# A nanobody interface with a DUF6894 domain-containing protein

The target is a DUF6894 domain-containing protein from Hyphomicrobiales, possibly a single domain of it: MPRYFLHIRDRDGFTEDAEGAEFEGLAQAVAAAIVGARDILAEQIEEGRPLDGDRIEICDEGGALVETVRFADIVEIKPSFRRY

The starting binder is a nanobody (VHH) of 125 residues: QVQLVESGGGSVQAGGSLRLSCAASGKISSIYLLGWFRQAPGKEREGVAALKRPFGITYYADSVKGRFTVSLDNAKNTVYLQMNSLKPEDTALYYCAAILRGKSTRFTPENVDYWGQGTQVTVSA

Here is the predicted structure of the unmutated complex.
Amino acid sequence: MPRYFLHIRDRDGFTEDAEGAEFEGLAQAVAAAIVGARDILAEQIEEGRPLDGDRIEICDEGGALVETVRFADIVEIKPSFRRY
Amino acid sequence: QVQLVESGGGSVQAGGSLRLSCAASGKISSIYLLGWFRQAPGKEREGVAALKRPFGITYYADSVKGRFTVSLDNAKNTVYLQMNSLKPEDTALYYCAAILRGKSTRFTPENVDYWGQGTQVTVSA
Repeated sequence: MPRYFLHIRDRDGFTEDAEGAEFEGLAQAVAAAIVGARDILAEQIEEGRPLDGDRIEICDEGGALVETVRFADIVEIKPSFRRY
Repeated sequence: QVQLVESGGGSVQAGGSLRLSCAASGKISSIYLLGWFRQAPGKEREGVAALKRPFGITYYADSVKGRFTVSLDNAKNTVYLQMNSLKPEDTALYYCAAILRGKSTRFTPENVDYWGQGTQVTVSA
């Protein structure tokens, strides 16, 4: 089974997933990343922290970035005001 | 600051089971990895099992795969280690450990940010 590394990038820095994990394929790694992003985001909302470009970066064994899961993309928020 | 409090250690005969608990308190949102290390007399502390808290992904040392299960109760911020089919070589002081976000998270004692006090597991032949 292929191994992927689910790194966290946020305002506090870079959390390197040094061990990685085996998945059936990229789709399953993305599903796991979405679960993790939702869990982190729920805590950030409870703490009143704004979304600030936080994301999960999925790398393969060669270190190539193969997918990005942005926290903002997984929240079904439709604000009525413009952003800068 | 994170505090970790272990419980559930004890003595059993080979083939028995024990369940360890580790209650985490403090800034739980900072925790990336919750898990268990163990140290037998005269040996170095070694990783046993861990859970990548945001993802629910688990890791096990080869020596415990299929026998031990790590799980997390998010509502109680408590990680469990279910230990089945125990062997005398599992005898050790078991430590709960937390590794924070914002750095490399290799599951080694050197990367652990917070340790519990340890709970003894003794397995008789």

The site combines strand residues of the target (L6, I8, D10, G13 to T15 and I56), a largely acidic loop running from E16 to F23, and a helical face from A32 to E47. The binder's CDR3 follows the strand into the loop, CDR2 lies between the loop and the helix, and CDR1 reaches both helix and strands. Numbering is sequential along each chain and follows no antibody scheme.

All structures and binding effects described here are computed, not measured. Each mutant is built on, and compared with, the best design so far, called the template.

## The acidic loop and the hydrophobic pocket

For binding to the target, S104→D in CDR3 is predicted to be harmful. The serine rests against target E16 and hydrogen bonds to it, whereas the aspartate finds no stable partner, and the backbone pairing of binder T105 with E16 also disappears. The likely cause is that a hydroxyl can donate a hydrogen bond to glutamate, while a second carboxylate repels it.

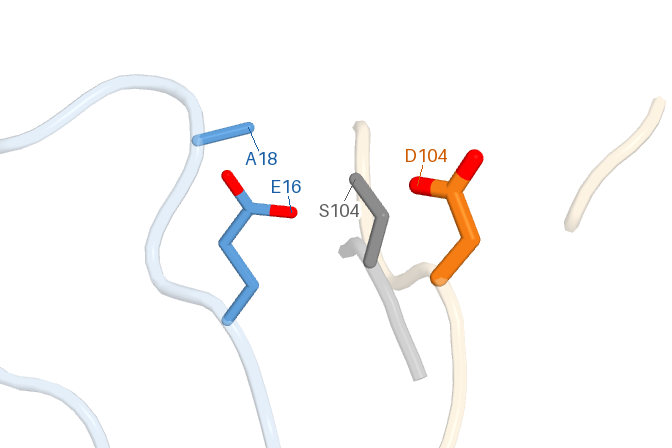
S104→D near target E16 and A18, with the old side chain in gray, the new one in orange and target residues in blue. Throughout, dashed lines are the polar contacts of just the one model drawn; a bond that most other predictions lack is treated as absent in the text.

The computed binding call for F55→I, K103→S and R106→E together is a large loss. In the template, binder F55 fills a pocket formed by target L6, I8, A33, G36 and I56, K103 pairs its backbone with target F14 and E16, and R106 lies against target A18. The mutant cannot be placed reliably on the target, so its contacts are unknown and no single mutation can be blamed.

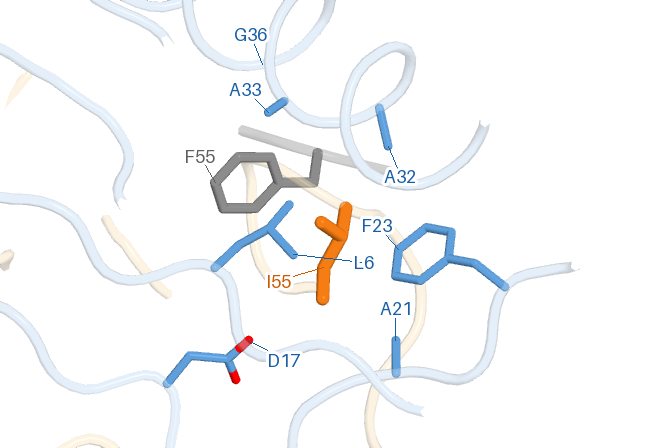
F55→I among target L6, F23, A32, A33 and G36.

With P54→V in CDR2, predicted affinity rises above that of the template. Valine keeps the proline's contacts with target G36 and I40 and adds D39. Elsewhere, binder F107 settles against target E19, while binder R101 leaves target T15. Slightly fuller coverage of the helix may account for the gain, and this mutant becomes the template.

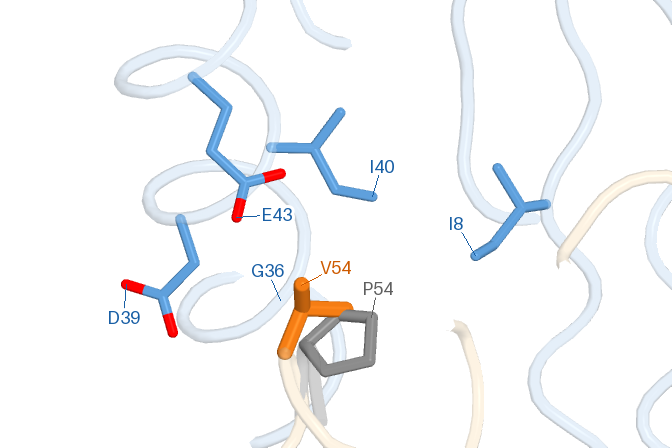
P54→V beside target G36, D39, I40 and E43.

According to the model, I57→V probably lowers affinity sharply. The binder's isoleucine leans on target F23, but valine, one carbon shorter, only grazes F23 and A21. Binder V54 also loses target D39, and F107 no longer lies against target E19. The isoleucine's extra reach seems to help seat CDR2.

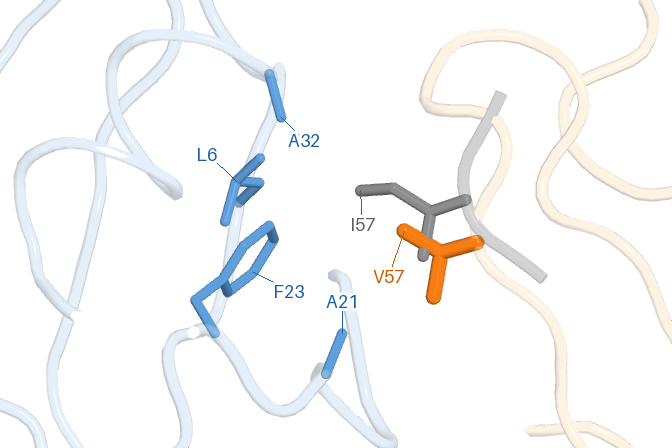
I57→V near target A21 and F23.

## The target segment from F14 to G20

Repeated on the template carrying V54, S104→D is predicted to perform worse than that template. The serine's hydrogen bond to target E16 gives way to two negative charges in close proximity, and binder R101 sits near the like-charged target R49. Both backgrounds thus suggest that an acid is poorly suited to this position.

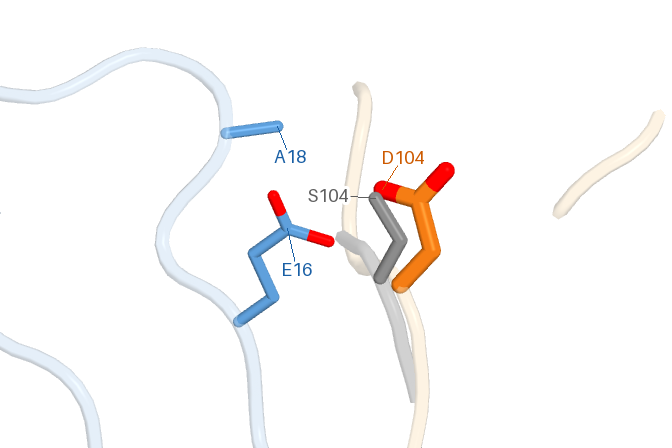
S104→D beside target E16 and A18.

After G102→P, K103→I and R106→Y, modelled binding deteriorates severely. In the template, the backbones of binder G102 and K103 bond to target F14, T15 and E16, and R106 touches target A18. No dependable arrangement emerges for the mutant. Proline restricts the backbone and lacks an amide hydrogen, which could disturb this pairing, but its effect is not separated from the other two mutations.

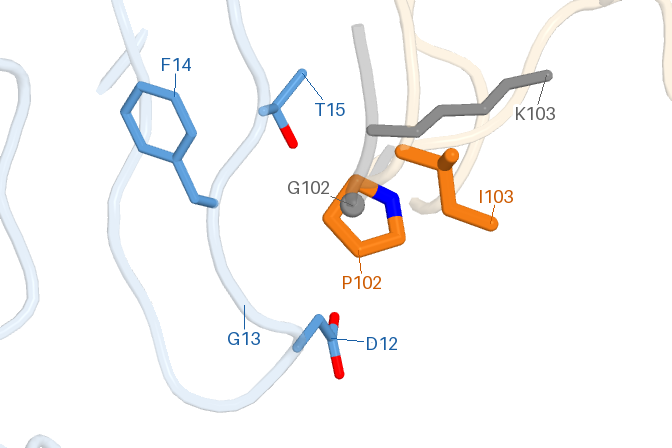
G102→P and K103→I alongside target G13, F14 and T15.

K52→R in CDR2 is predicted to be detrimental. Arginine reproduces the lysine's salt bridge with target D17 and its hydrogen bond to the backbone of target G20. However, binder Y32 loses a hydrogen bond it makes to D17 in the template, and binder R101 approaches target R49. The bulkier guanidinium group may crowd the space around D17, although the contacts at position 52 itself do not explain the result.

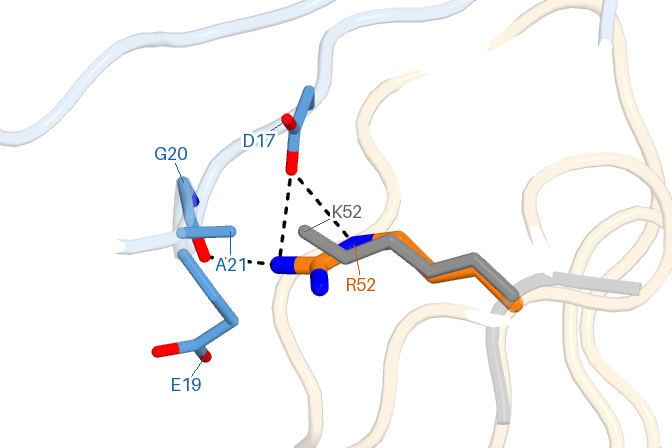
K52→R near target D17, E19 and G20.

For T105→E in CDR3, the prediction is a large loss of binding. Glutamate preserves the main-chain pairing with target E16 and touches target T15, but the threonine's additional hydrogen bond to the E16 backbone is gone, as is the packing of binder F107 against target E19. Losing the hydroxyl is a plausible cause, perhaps compounded by bringing negative charge to an acidic loop.

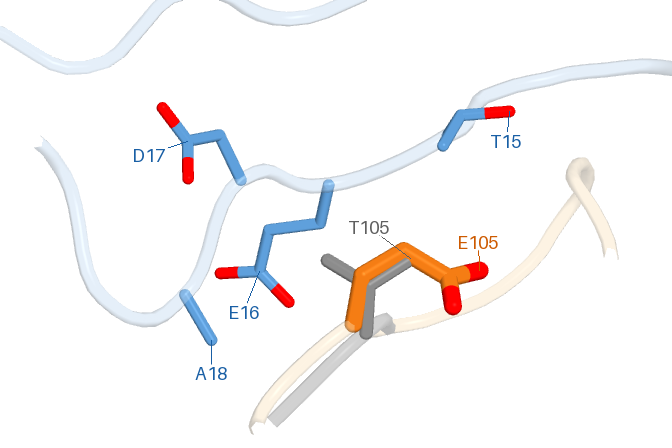
T105→E beside target T15, E16, D17 and A18.

## The helical face and the adjoining strands

With V54→N, G102→N and K103→R combined, predicted affinity increases relative to the template. Binder N54 gives up the valine's contact with target G36, still lies against D39 and I40, and adds hydrogen bonds to D39 and E43. Binder N102 and R103 retain their predecessors' backbone bonds to target F14, T15 and E16. An amide suits the acidic helix, but the three mutations arrive together and none can claim the gain alone. All three pass into the new template.

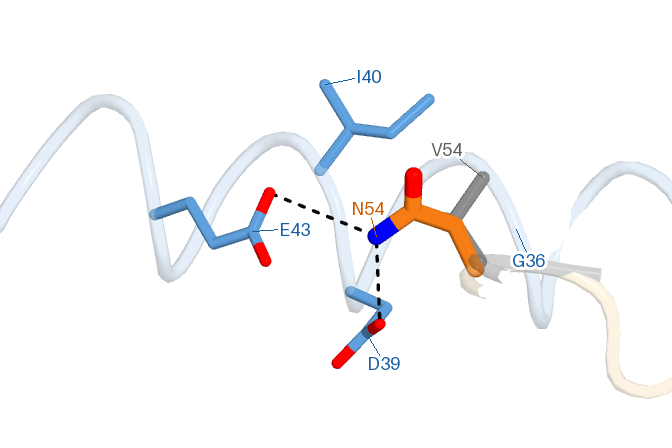
V54→N beside target G36, D39, I40 and E43.

The model indicates that Y32→F, R53→K and F55→R together probably reduce affinity greatly. In the template, binder Y32 covers target I8 and T15 and hydrogen bonds to D17, R53 forms a salt bridge with target E43, and F55 occupies the pocket. The mutant's position on the target is too uncertain to yield contacts. Burying arginine among nonpolar residues would be costly, though this remains one possibility among several.

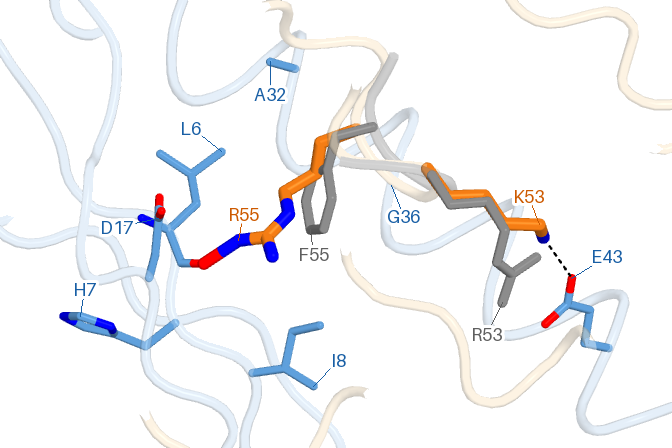
F55→R and R53→K with target L6, I8, D17, G36 and E43.

The mutant carrying K27→N, S29→N and T105→V is expected to bind less well than the template. In CDR1, position 27 loses a marginal contact with target E47, while N29 meets target E43 and hydrogen bonds to E47 just as serine does. Binder V105 merely brushes target E16 and A18, without the threonine's hydrogen bonds to their backbones, although binder Y59 gains contact with target E19. The result fits a role for the threonine hydroxyl without isolating it.

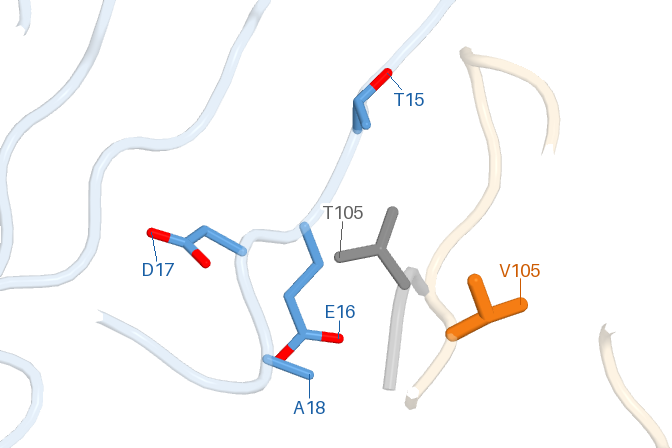
T105→V near target T15, E16, D17 and A18.

After Y32→K in CDR1, computed binding falls steeply. Lysine keeps the contact with target T15 but loses both I8 and the hydrogen bond to D17. Binder K52 releases the backbone of target G20, and R103 no longer pairs with target F14 and E16. New contacts from binder I57 to target A21 and Y59 to target E19 do not compensate. Tyrosine appears to support the neighbouring loops, offering a ring to the strands and a hydroxyl to the acid, and a positive charge is no substitute.

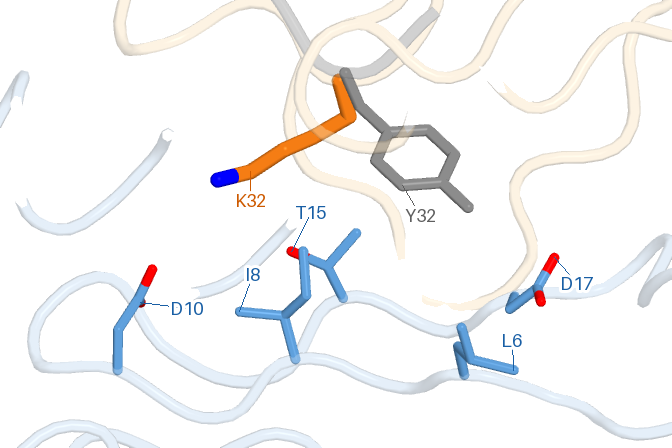
Y32→K among target I8, D10, T15 and D17.

R53→Y in CDR2 is predicted to harm binding. The arginine's salt bridge with target E43 is replaced by glancing contacts with D39 and E43, and binder S104 loses its hydrogen bond to target E16. A neutral ring probably complements this acidic stretch of helix less well than a long, positively charged side chain.

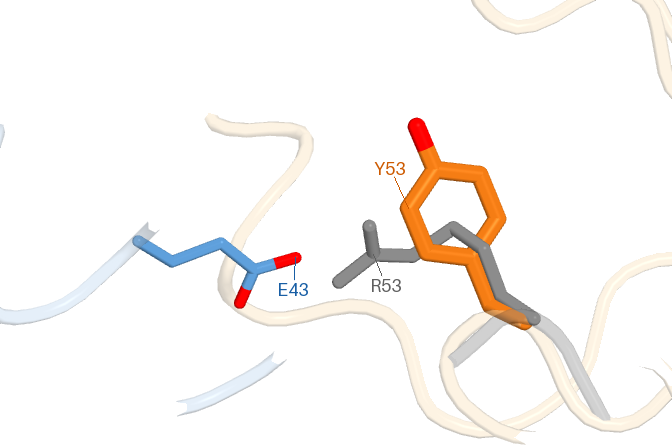
R53→Y near target E43.

## The charged rim and the pocket within it

The computed verdict on S29→T, K52→S and R101→L is a large loss. Binder T29 keeps the hydrogen bond to target E47 and lies against E43 and E47. By contrast, S52 loses the lysine's links to target D17 and G20, and L101 trades the salt bridge with target D10 for faint contacts with I8 and T15. Binder Y32 and F107 also loosen their hold on the target loop, despite added packing by F55 and Y59. The lost salt bridges are the likeliest explanation, though their shares are unknown.

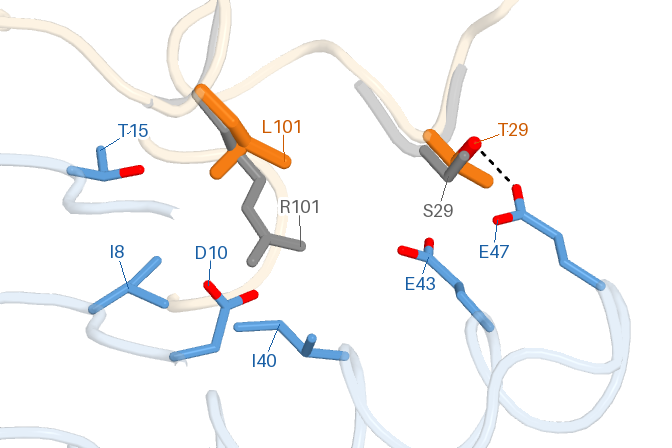
S29→T and R101→L with target I8, D10, T15, E43 and E47.

With K27→N, N54→I and F107→R, predicted affinity drops far below that of the template. Binder N27 makes no lasting contact, and I54 retains only target I40, forfeiting the hydrogen bonds to D39 and E43. Binder R107 keeps the phenylalanine's contacts with target E19 and adds a salt bridge. Binder I57 and Y59 gain contacts with target A21 and G20, respectively, while Y32 loses its bond to D17 and K52 its bond to G20. A new salt bridge does not guarantee a better mutant, although its own effect is hidden here.

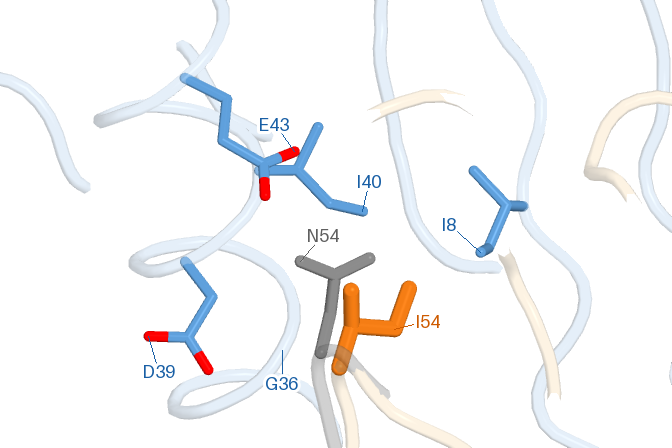
N54→I beside target G36, D39, I40 and E43.

In the model, N54→Q probably lowers affinity. Glutamine still lies against target D39 and I40 but no longer hydrogen bonds to D39 or E43. Because both side chains end in an amide, the extra methylene presumably carries that group out of position.

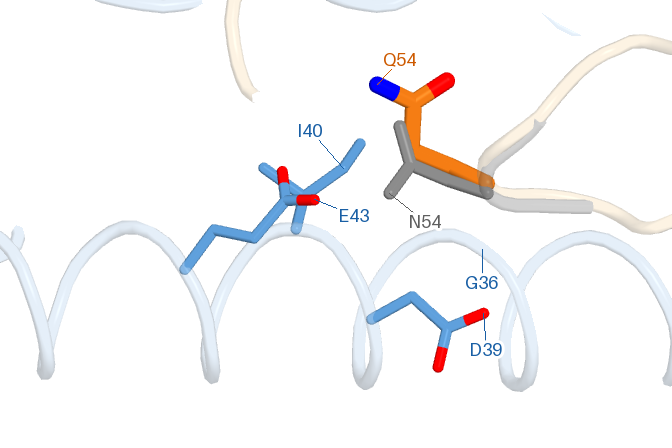
N54→Q near target G36, D39, I40 and E43.

The F55→W mutant is predicted to perform far worse than the template. Tryptophan keeps target L6, I8, G36 and I56, exchanges A33 for I40, and hydrogen bonds to the backbone of A32. Binder I57, Y59 and N102 also gain contacts, but S104 and T105 lose hydrogen bonds to target E16, and F107 lifts away from target E19. The larger ring may fit the pocket only by shifting the binder at the expense of CDR3.

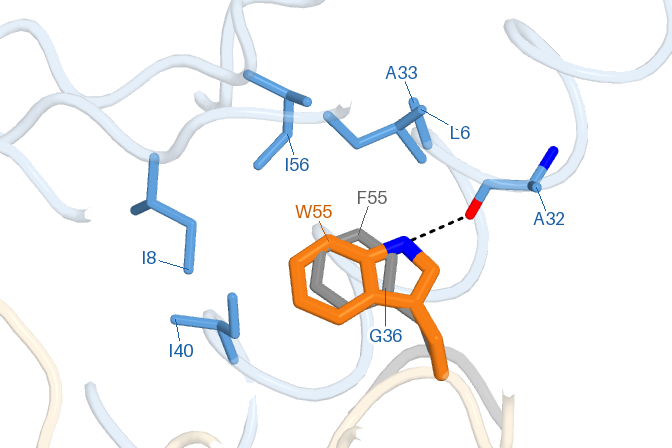
F55→W among target L6, I8, A32, A33, G36, I40 and I56.

## The assembled interface

The best design carries P54→N (by way of valine), G102→N and K103→R. Its predicted binding is far better than that of the starting nanobody, and its interface is modelled with confidence.

Its sequence is: QVQLVESGGGSVQAGGSLRLSCAASGKISSIYLLGWFRQAPGKEREGVAALKRNFGITYYADSVKGRFTVSLDNAKNTVYLQMNSLKPEDTALYYCAAILRNRSTRFTPENVDYWGQGTQVTVSA

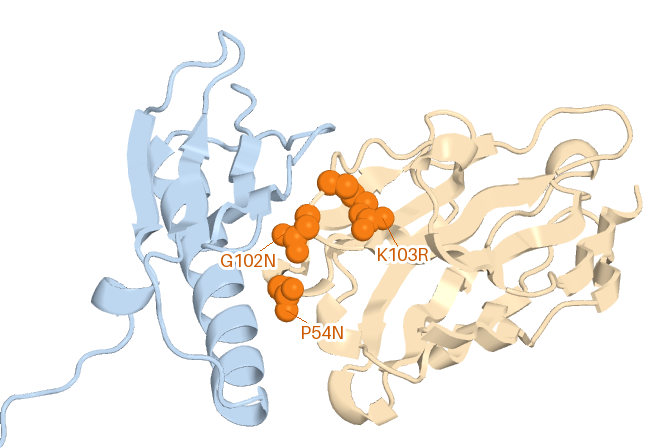
The whole final complex, with the target in pale blue, the binder in pale orange and side chains that differ from the start as orange spheres.

The predictions favor a closely fitted hydrophobic centre, with phenylalanine at binder position 55 in the pocket and isoleucine at 57 near target F23. Around it, they favor partners for the target's acids: tyrosine at 32 and lysine at 52 for D17, arginine at 53 for E43, and a short amide at 54 for D39 and E43. Arginine at 101, facing target D10, is also worth keeping, although it is changed only in combination. In CDR3, the favored designs pair their backbone with target F14 to E16, using asparagine and arginine at 102 and 103 in the best case, and keep small hydroxyl side chains at 104 and 105.

The predictions argue against acids at binder positions 104 and 105, against losing the ring at 32 or the charge at 53, and against altering the fit at 52, 54, 55 and 57. Even lysine to arginine, asparagine to glutamine, phenylalanine to tryptophan and isoleucine to valine are predicted to weaken binding there, so this target appears to want the matching size as well as the matching chemistry.